# Editing a minibinder against a corrinoid adenosyltransferase

The surface our binder covered was a set of helices and an adjoining loop on a corrinoid adenosyltransferase from Bacillota. The binder, 64 residues long, met it with its first and third helices. Every structure and outcome here was computed by a prediction model, and real binding may differ.

The target: MGVMTKTGDHGTTGVSGKRVEKDSLIIETLGVLDELQSSIILVQSENQLDRSTWESLTFDLVRFCSLLAGFEVKDFDALKRIEYLEGEIARCQDVFKGFVYPFDDVRNARLHWLRAIVRRAERQVVRLGKTQELPVGLSVYLNRLSDYVFTRMEFPMK

The starting binder: SDDFALDFAEDIFEQFKERFPDVDPEEVEEVAELMQEAQKNNDKDYAYNFLKPLFKVVYDFISR

The predicted pose of the binder on its target:
Amino acid sequence: MGVMTKTGDHGTTGVSGKRVEKDSLIIETLGVLDELQSSIILVQSENQLDRSTWESLTFDLVRFCSLLAGFEVKDFDALKRIEYLEGEIARCQDVFKGFVYPFDDVRNARLHWLRAIVRRAERQVVRLGKTQELPVGLSVYLNRLSDYVFTRMEFPMK
Amino acid sequence: SDDFALDFAEDIFEQFKERFPDVDPEEVEEVAELMQEAQKNNDKDYAYNFLKPLFKVVYDFISR
């Protein structure tokens, strides 16, 4: 009969020094952004939308997470990424007029779900921003990302 | 690209080691092995295999 020994178990939070509620809020925010990255991967893998574009979105989020965690990030211009999203949104303005709830379209339903995940991440980031300085462009990026995701839906023309 | 993801992952790992020089090698061993595998395969999918575990370790250290 074997006994499982949990030496060095990292599944339990060990408090080294003092408990900091502020750190718990940043951990929650990083978790939400990680969930968003996973959600982007899921939607891309299920629907084969545009691998290079959707991958670049996940790496934008990785860079923002790195900045939030206190790392330096080279060669990342968040404002240019926001401009990219704004350009794509502008090119697809007609999609905002034709929205139909996607009860019979799993692809659009996933994009609608993903948009909700982005919007929840934006709310969490705004909460964090009340207690600490945010990476430049993070909240605006998430705001634009939710609209960008919406523009990837496809609705019947007639 | 593949090169960007690996370069980024290496840079973050080096910064992590500088920021937490006293970290127990066993706590980072899995992450280090994933980094070595990503370098060996030079493939962005393997870089993803490194970044998620690294951020999990970083999250744990931030919460201390």

At the outset, helix 1 ran from the target's Phe59 to its loop around Phe71. Helix 3 stretched from the target's charged Arg51 and Glu55, past Val62, to the greasy Ile27 and Leu30. Each design was built on the current lead, beginning with this one.

## Phe16Thr/Lys44Ala

Phe16Thr/Lys44Ala left the binder's predicted hold on the target looser. Phe16 had rested against the target's Phe71, and Lys44 had formed a salt bridge with its Glu55. The variant could not be placed reliably, so we could only suspect that losing the ring, the charge or both was responsible.

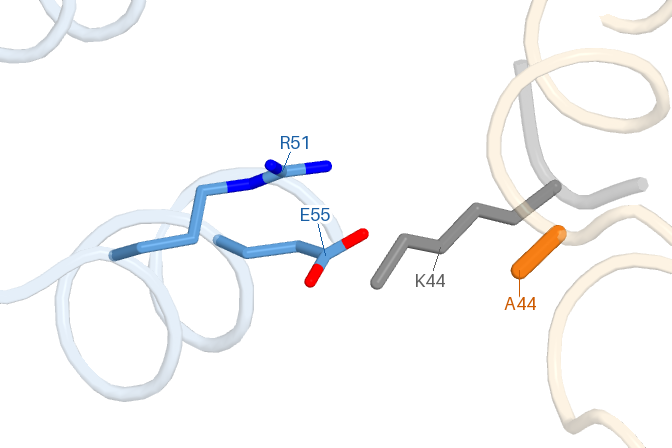
Lys44Ala beside the target's Arg51 and Glu55, with the old side chain gray, the new one orange and target residues blue. Dashes in these pictures mark polar contacts in a single prediction; some don't hold up in repeat predictions, and the text doesn't count them.

## Ala5Ile/Pro53Lys

Against the current lead, Ala5Ile/Pro53Lys likely won on binding by a wide margin, and it took over. Isoleucine offered the target's Phe59 more nonpolar surface than alanine had. Position 53 had no lasting target contact either way, but removing a proline may have steadied helix 3. The binder's Phe8 also reached the target's Phe59, and Leu54 its Phe71. Either edit could have driven the gain.

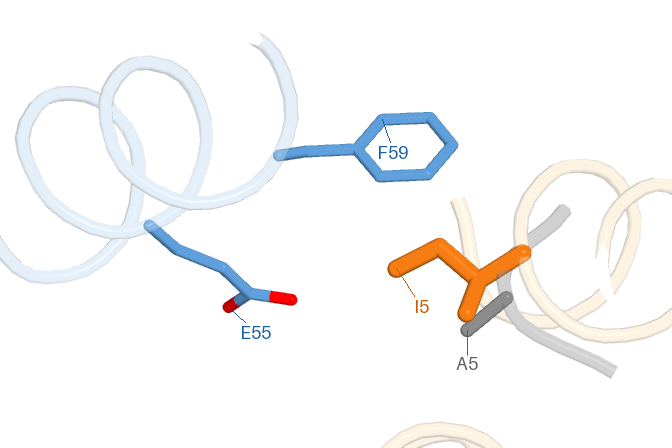
Ala5Ile beside the target's Glu55 and Phe59.

## Gln15Leu/Phe16Leu/Lys52Asn

With Gln15Leu/Phe16Leu/Lys52Asn, the complex was expected to be much less stable, and no dependable arrangement emerged. Gln15 had hydrogen-bonded to the backbone of the target's Glu72, Phe16 had met its Phe71, and Lys52 had paired with its Asp34. Leucine's side chain cannot hydrogen-bond and asparagine carries no charge, so several supports may have gone together.

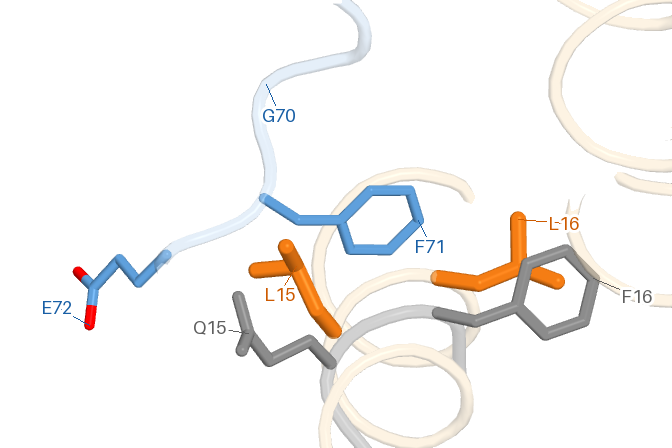
Gln15Leu/Phe16Leu near the target's Gly70, Phe71 and Glu72, overlaid on the earlier pose.

## Ile5His/Leu54Gln/Ile62Thr

Predicted affinity after Ile5His/Leu54Gln/Ile62Thr fell sharply. The original side chains had covered the target's Phe59, Phe71 and Ile27, respectively. Each replacement was more polar, plausibly a poor match for those oily partners, though the variant's position was too uncertain to check.

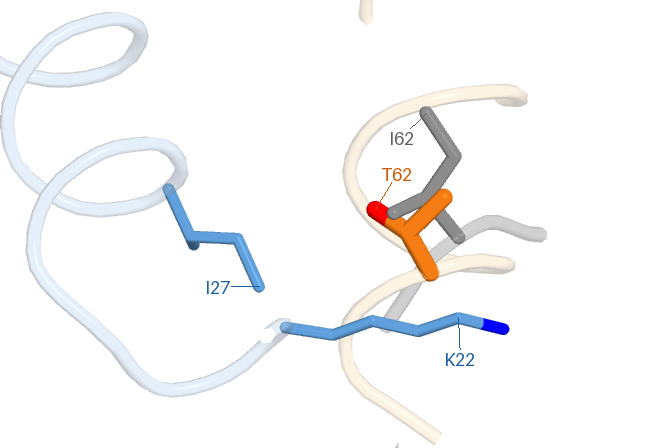
Ile62Thr beside the target's Lys22 and Ile27.

## Ile12Tyr/Arg19Lys

Ile12Tyr/Arg19Lys loosened the modelled grip. Ile12 had sat against the target's Phe71, which the larger tyrosine only grazed. Lys19 kept arginine's hydrogen bond to the backbone of the target's Gly70 but lost the salt bridge to Glu72. The binder also shifted, taking its Phe8 off the target's Phe59, Val62 and Arg63, perhaps a costly loss of packing.

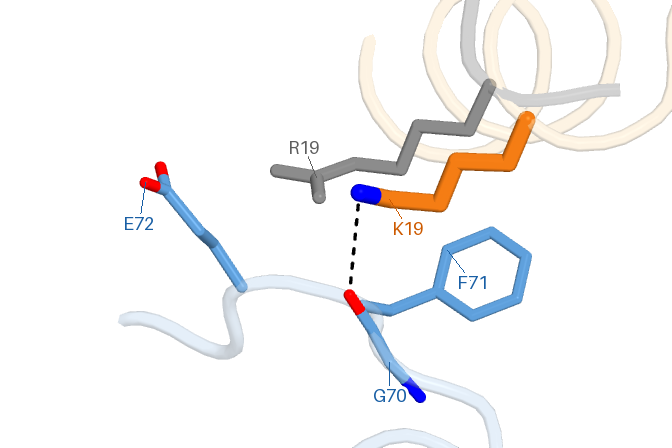
Arg19Lys beside the target's Gly70, Phe71 and Glu72.

## Phe4Glu/Leu54Phe

Phe4Glu/Leu54Phe likely beat the current lead on binding, and replaced it. Phe4 had by then drifted out of regular contact, whereas glutamate lay along the target's Phe59 and formed a salt bridge with its Arg63. Phe54 met the target's Phe71 more lightly than leucine had. The new charge pair was the more obvious explanation, but it was not tested alone.

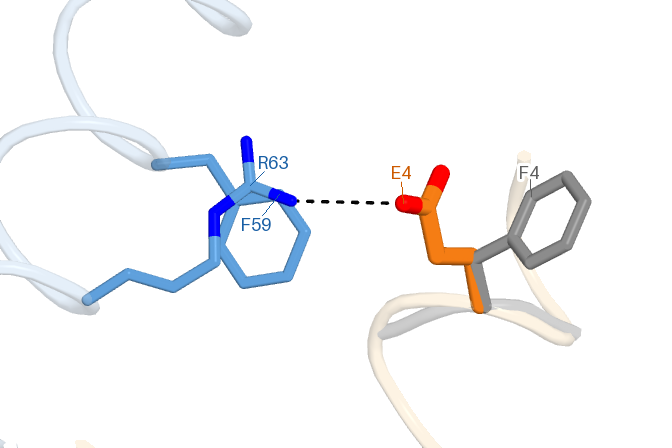
Phe4Glu beside the target's Phe59 and Arg63.

## Tyr48Arg/Ile62Phe

Once the binder acquired Tyr48Arg/Ile62Phe, the predicted complex was far less stable. Tyr48 had leaned on the target's Glu55; arginine made a salt bridge there and a hydrogen bond to Thr58. Phe62 kept isoleucine's target partners, Ile27 and Ala69. Those contacts hardly explained the drop, although the binder's Phe16 did leave the target's Phe71, and its Tyr59 moved from Leu30 to Ile27.

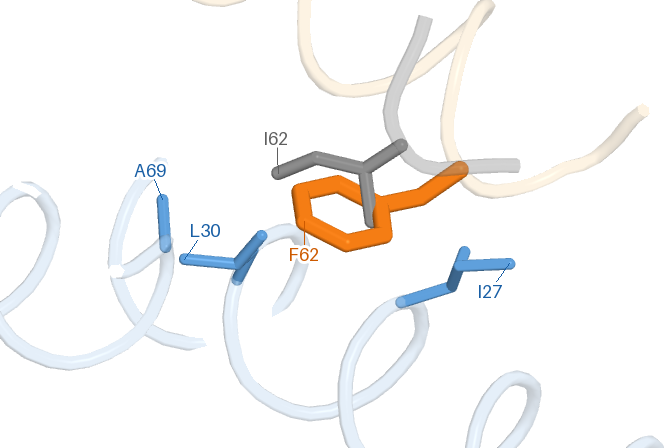
Ile62Phe beside the target's Ile27, Leu30 and Ala69.

## Ile62Phe/Ser63Leu

Computed affinity after Ile62Phe/Ser63Leu was greatly reduced. This time Phe62 kept the target's Ala69 but lost Ile27, while Leu63 touched Ile27 as serine had. Both designs carrying Phe62 had fared badly, suggesting that a rigid ring fitted this spot less well than isoleucine.

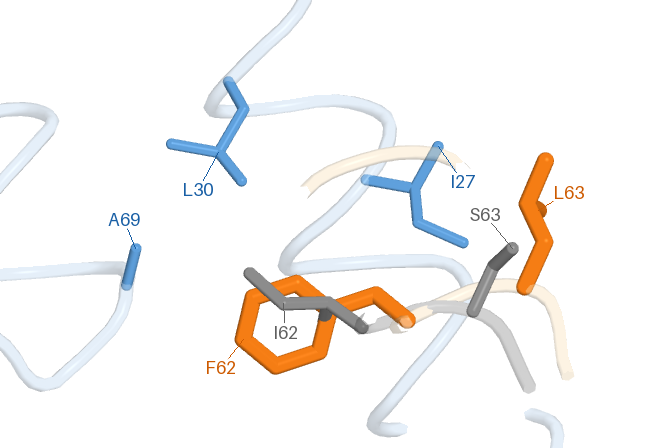
Ile62Phe/Ser63Leu beside the target's Ile27, Leu30 and Ala69.

## Glu4Ser/Leu51His

Glu4Ser/Leu51His left the expected hold much looser. Serine, short and neutral, gave up the salt bridge to the target's Arg63 and scarcely reached its Phe59. His51 engaged the target's Val62 more than leucine had, but that may have pressed a polar ring onto a nonpolar patch. A regained salt bridge from the binder's Lys52 to the target's Asp34 did not rescue the design.

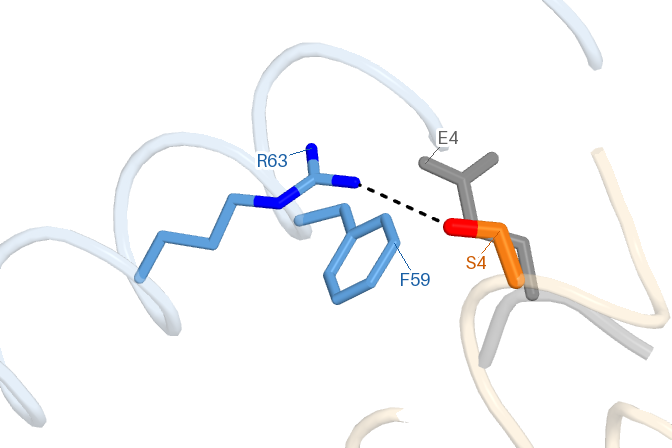
Glu4Ser beside the target's Phe59 and Arg63.

## Phe16Asn/Tyr59His

Against the current lead, Phe16Asn/Tyr59His likely lost heavily on binding, and the model could not settle on a placement. Phe16 had contacted the target's Phe71, while Tyr59 had lain on its Leu30 and hydrogen-bonded to that residue's backbone. The smaller, polar replacements presumably covered these hydrophobic residues less well.

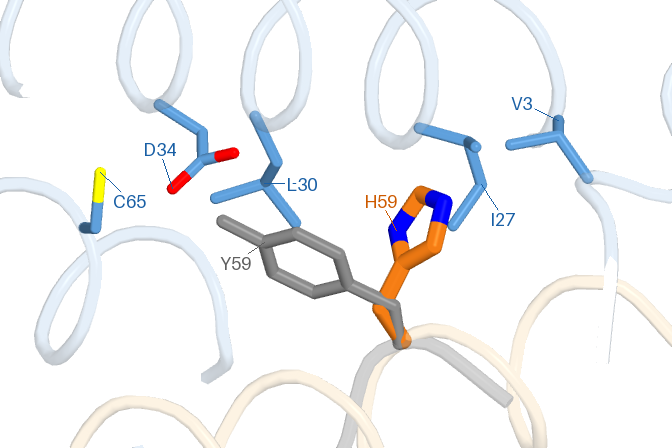
Tyr59His near the target's Ile27, Leu30 and Asp34, overlaid on the earlier pose.

## Leu51Phe/Tyr59Arg

With Leu51Phe/Tyr59Arg, the complex was predicted to be more stable, and this became the current lead. Leu51 had just brushed the target's Val62; phenylalanine reached both Val62 and Phe59, plausibly filling spare room. Arg59 lost tyrosine's hydrogen bond but stayed against the target's Leu30, as arginine's long hydrocarbon stem allows. The binder shifted, and its Glu4 let go of the target's Arg63, so that bridge appeared dispensable in the new pose.

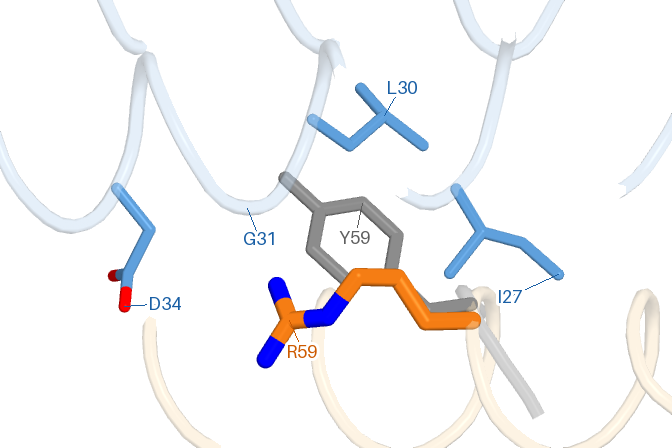
Tyr59Arg near the target's Ile27, Leu30, Gly31 and Asp34, with the old binder overlaid on the new pose.

## Phe20Thr/Asp45Glu

Predicted affinity after Phe20Thr/Asp45Glu was essentially unchanged, and the edits were not kept. Glu45, like aspartate, paired with the target's Arg51 while sitting near the like-charged Glu55. Thr20 gave up phenylalanine's contacts with the target's Met4 and Phe71. The binder's Phe16 also left Phe71, but it joined Arg19 and Phe61 against the target's Met4, which may have compensated.

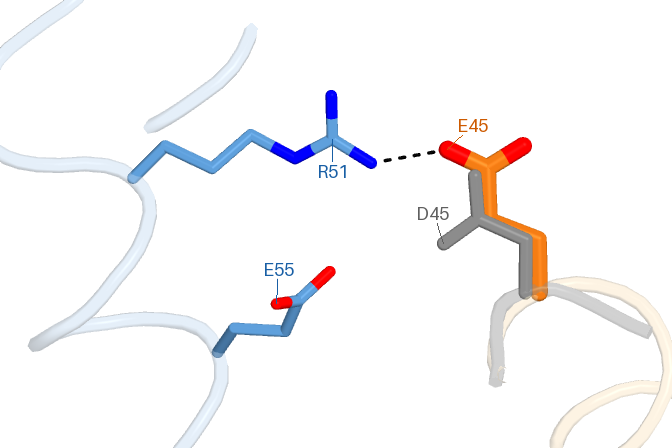
Asp45Glu beside the target's Arg51 and Glu55.

## Asp11Pro/Phe16Trp

Asp11Pro/Phe16Trp greatly weakened the modelled hold. Asp11 had only skimmed the target's Glu72 and Lys74, and proline lost even that. Trp16 still met the target's Phe71. Farther off, the binder's Lys44 and Phe51 came away from the target's Phe59. A proline inside helix 1, or tryptophan's bulk, may have distorted the binder.

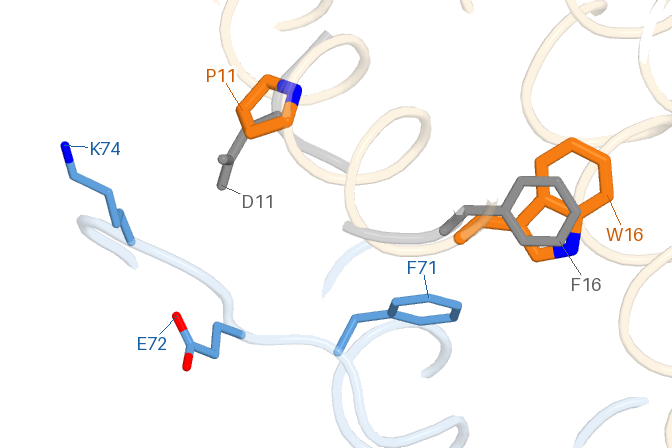
Asp11Pro/Phe16Trp beside the target's Phe71, Glu72 and Lys74.

## Gln15Arg/Phe54Tyr

Gln15Arg/Phe54Tyr likely fell far behind the current lead on binding, with no trustworthy pose to inspect. Both original residues had touched the target's Phe71, and Gln15 had also bonded to the backbone of its Glu72. Arginine may have spoiled that fit, or tyrosine may have pushed a hydroxyl into nonpolar surroundings.

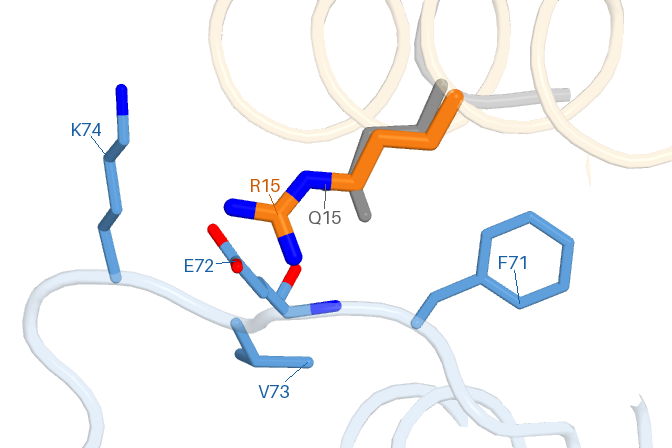
Gln15Arg near the target's Phe71, Glu72, Val73 and Lys74, overlaid on the earlier pose.

## Tyr48Phe/Asn49Ser/Phe54Met

Given Tyr48Phe/Asn49Ser/Phe54Met, the complex was expected to be more stable, and we carried all three edits forward. Phe48 lost tyrosine's hydrogen bond to the target's Gln37 but kept its Ile41, Phe59 and Val62, a patch suited to a plain ring. Flexible Met54 preserved the contact with the target's Phe71, which the binder's Arg19 now joined. Position 49 stayed clear of the target. Better nonpolar fit was a reasonable guess, with no single edit isolated.

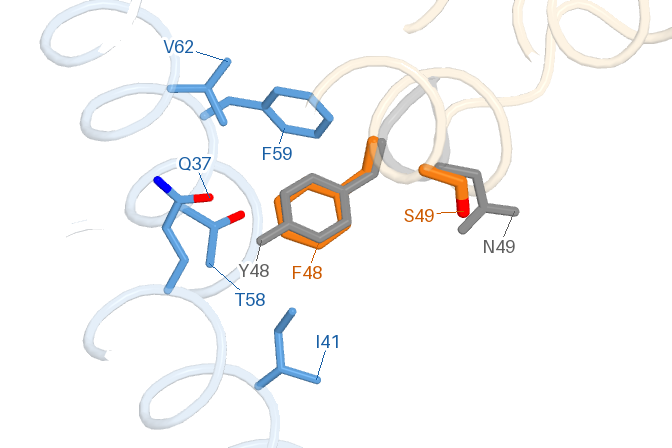
Tyr48Phe/Asn49Ser near the target's Gln37, Ile41, Thr58, Phe59 and Val62.

## Asp11Glu/Arg19Leu

Computed affinity after Asp11Glu/Arg19Leu stayed about the same, and so did the current lead. Glu11 remained at the fringe, near the target's Lys74. Leu19 lost arginine's hydrogen bond to the target's Gly70 backbone yet still lay against Phe71, suggesting that nonpolar contact could suffice there.

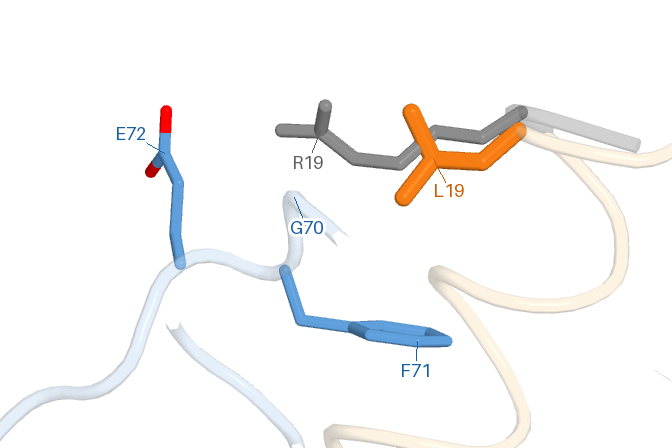
Arg19Leu beside the target's Gly70, Phe71 and Glu72.

## Ile5Lys/Lys44Glu/Lys52Leu

Ile5Lys/Lys44Glu/Lys52Leu left the predicted hold looser. Lys5 still touched the target's Phe59, but Glu44 turned a salt bridge with the target's Glu55 into a meeting of like charges. Leu52 forfeited lysine's salt bridge to the target's Asp34 and its hydrogen bond to Ser38. Both of these acidic sites seemed to prefer a positive partner.

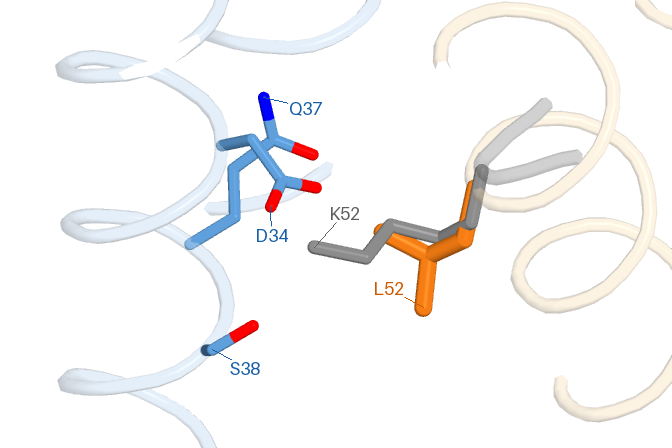
Lys52Leu beside the target's Asp34, Gln37 and Ser38.

## Gln15Glu/Lys52Phe

Against the current lead, Gln15Glu/Lys52Phe likely lost on binding. Glu15 retained glutamine's contacts, though it brought negative charge beside the target's Glu72. Phe52 rested on the target's Asp34 without lysine's salt bridge or hydrogen bonds. Covering a carboxylate with a nonpolar ring was probably a poor trade.

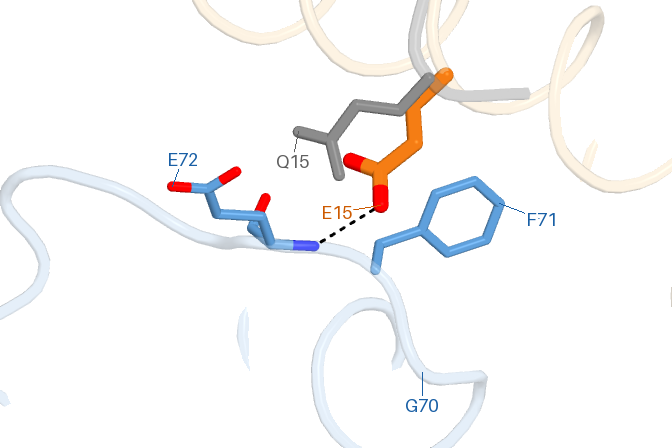
Gln15Glu beside the target's Gly70, Phe71 and Glu72.

## What this target wanted from a binder

The best design overall carried Phe4Glu/Ala5Ile/Tyr48Phe/Asn49Ser/Leu51Phe/Pro53Lys/Phe54Met/Tyr59Arg. It was predicted to bind far better than the starting binder, with a confidently modelled interface.

Its sequence: SDDEILDFAEDIFEQFKERFPDVDPEEVEEVAELMQEAQKNNDKDYAFSFFKKMFKVVRDFISR

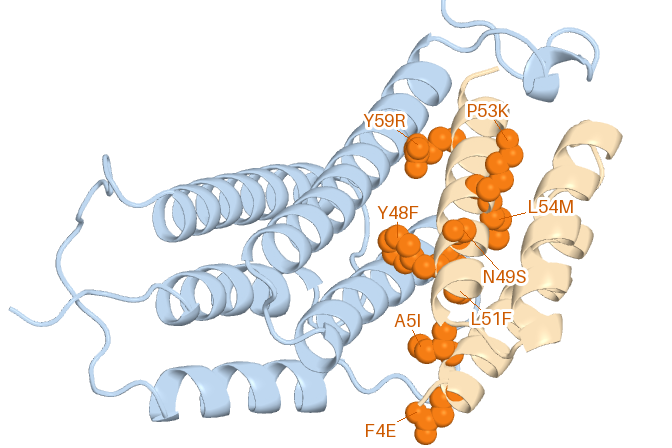
The whole final complex, with the target pale blue, the binder pale orange and the changed side chains as orange spheres.

Because edits came in groups, each preference remained an inference. The predictions favored nonpolar cover in two main places. The target's patch around Phe59 and Val62 took the binder's Ile5, Phe8, Phe48 and Phe51. The target's Phe71 was surrounded by the binder's Ile12, Phe16, Phe20 and Met54, with arginine or leucine at 19. Every design that replaced Phe16 lost ground, and position 54 did best with hydrophobic side chains lacking a polar tip. Beyond these patches, the binder's Phe55, never edited, met the target's Cys65 and Ser66, while Arg59 and Ile62 covered the region of the target's Ile27 and Leu30.

Around that core, the predictions favored matched polar partners: the binder's Lys52 for the target's Asp34 and Ser38, Lys44 for its Glu55, an acid at 45 for its Arg51, and neutral Gln15 for the backbone of its Glu72. They argued against proline within the binder's helices, phenylalanine or threonine at its position 62, polar residues at 5 or 54, and giving up the lysines that faced the target's acids.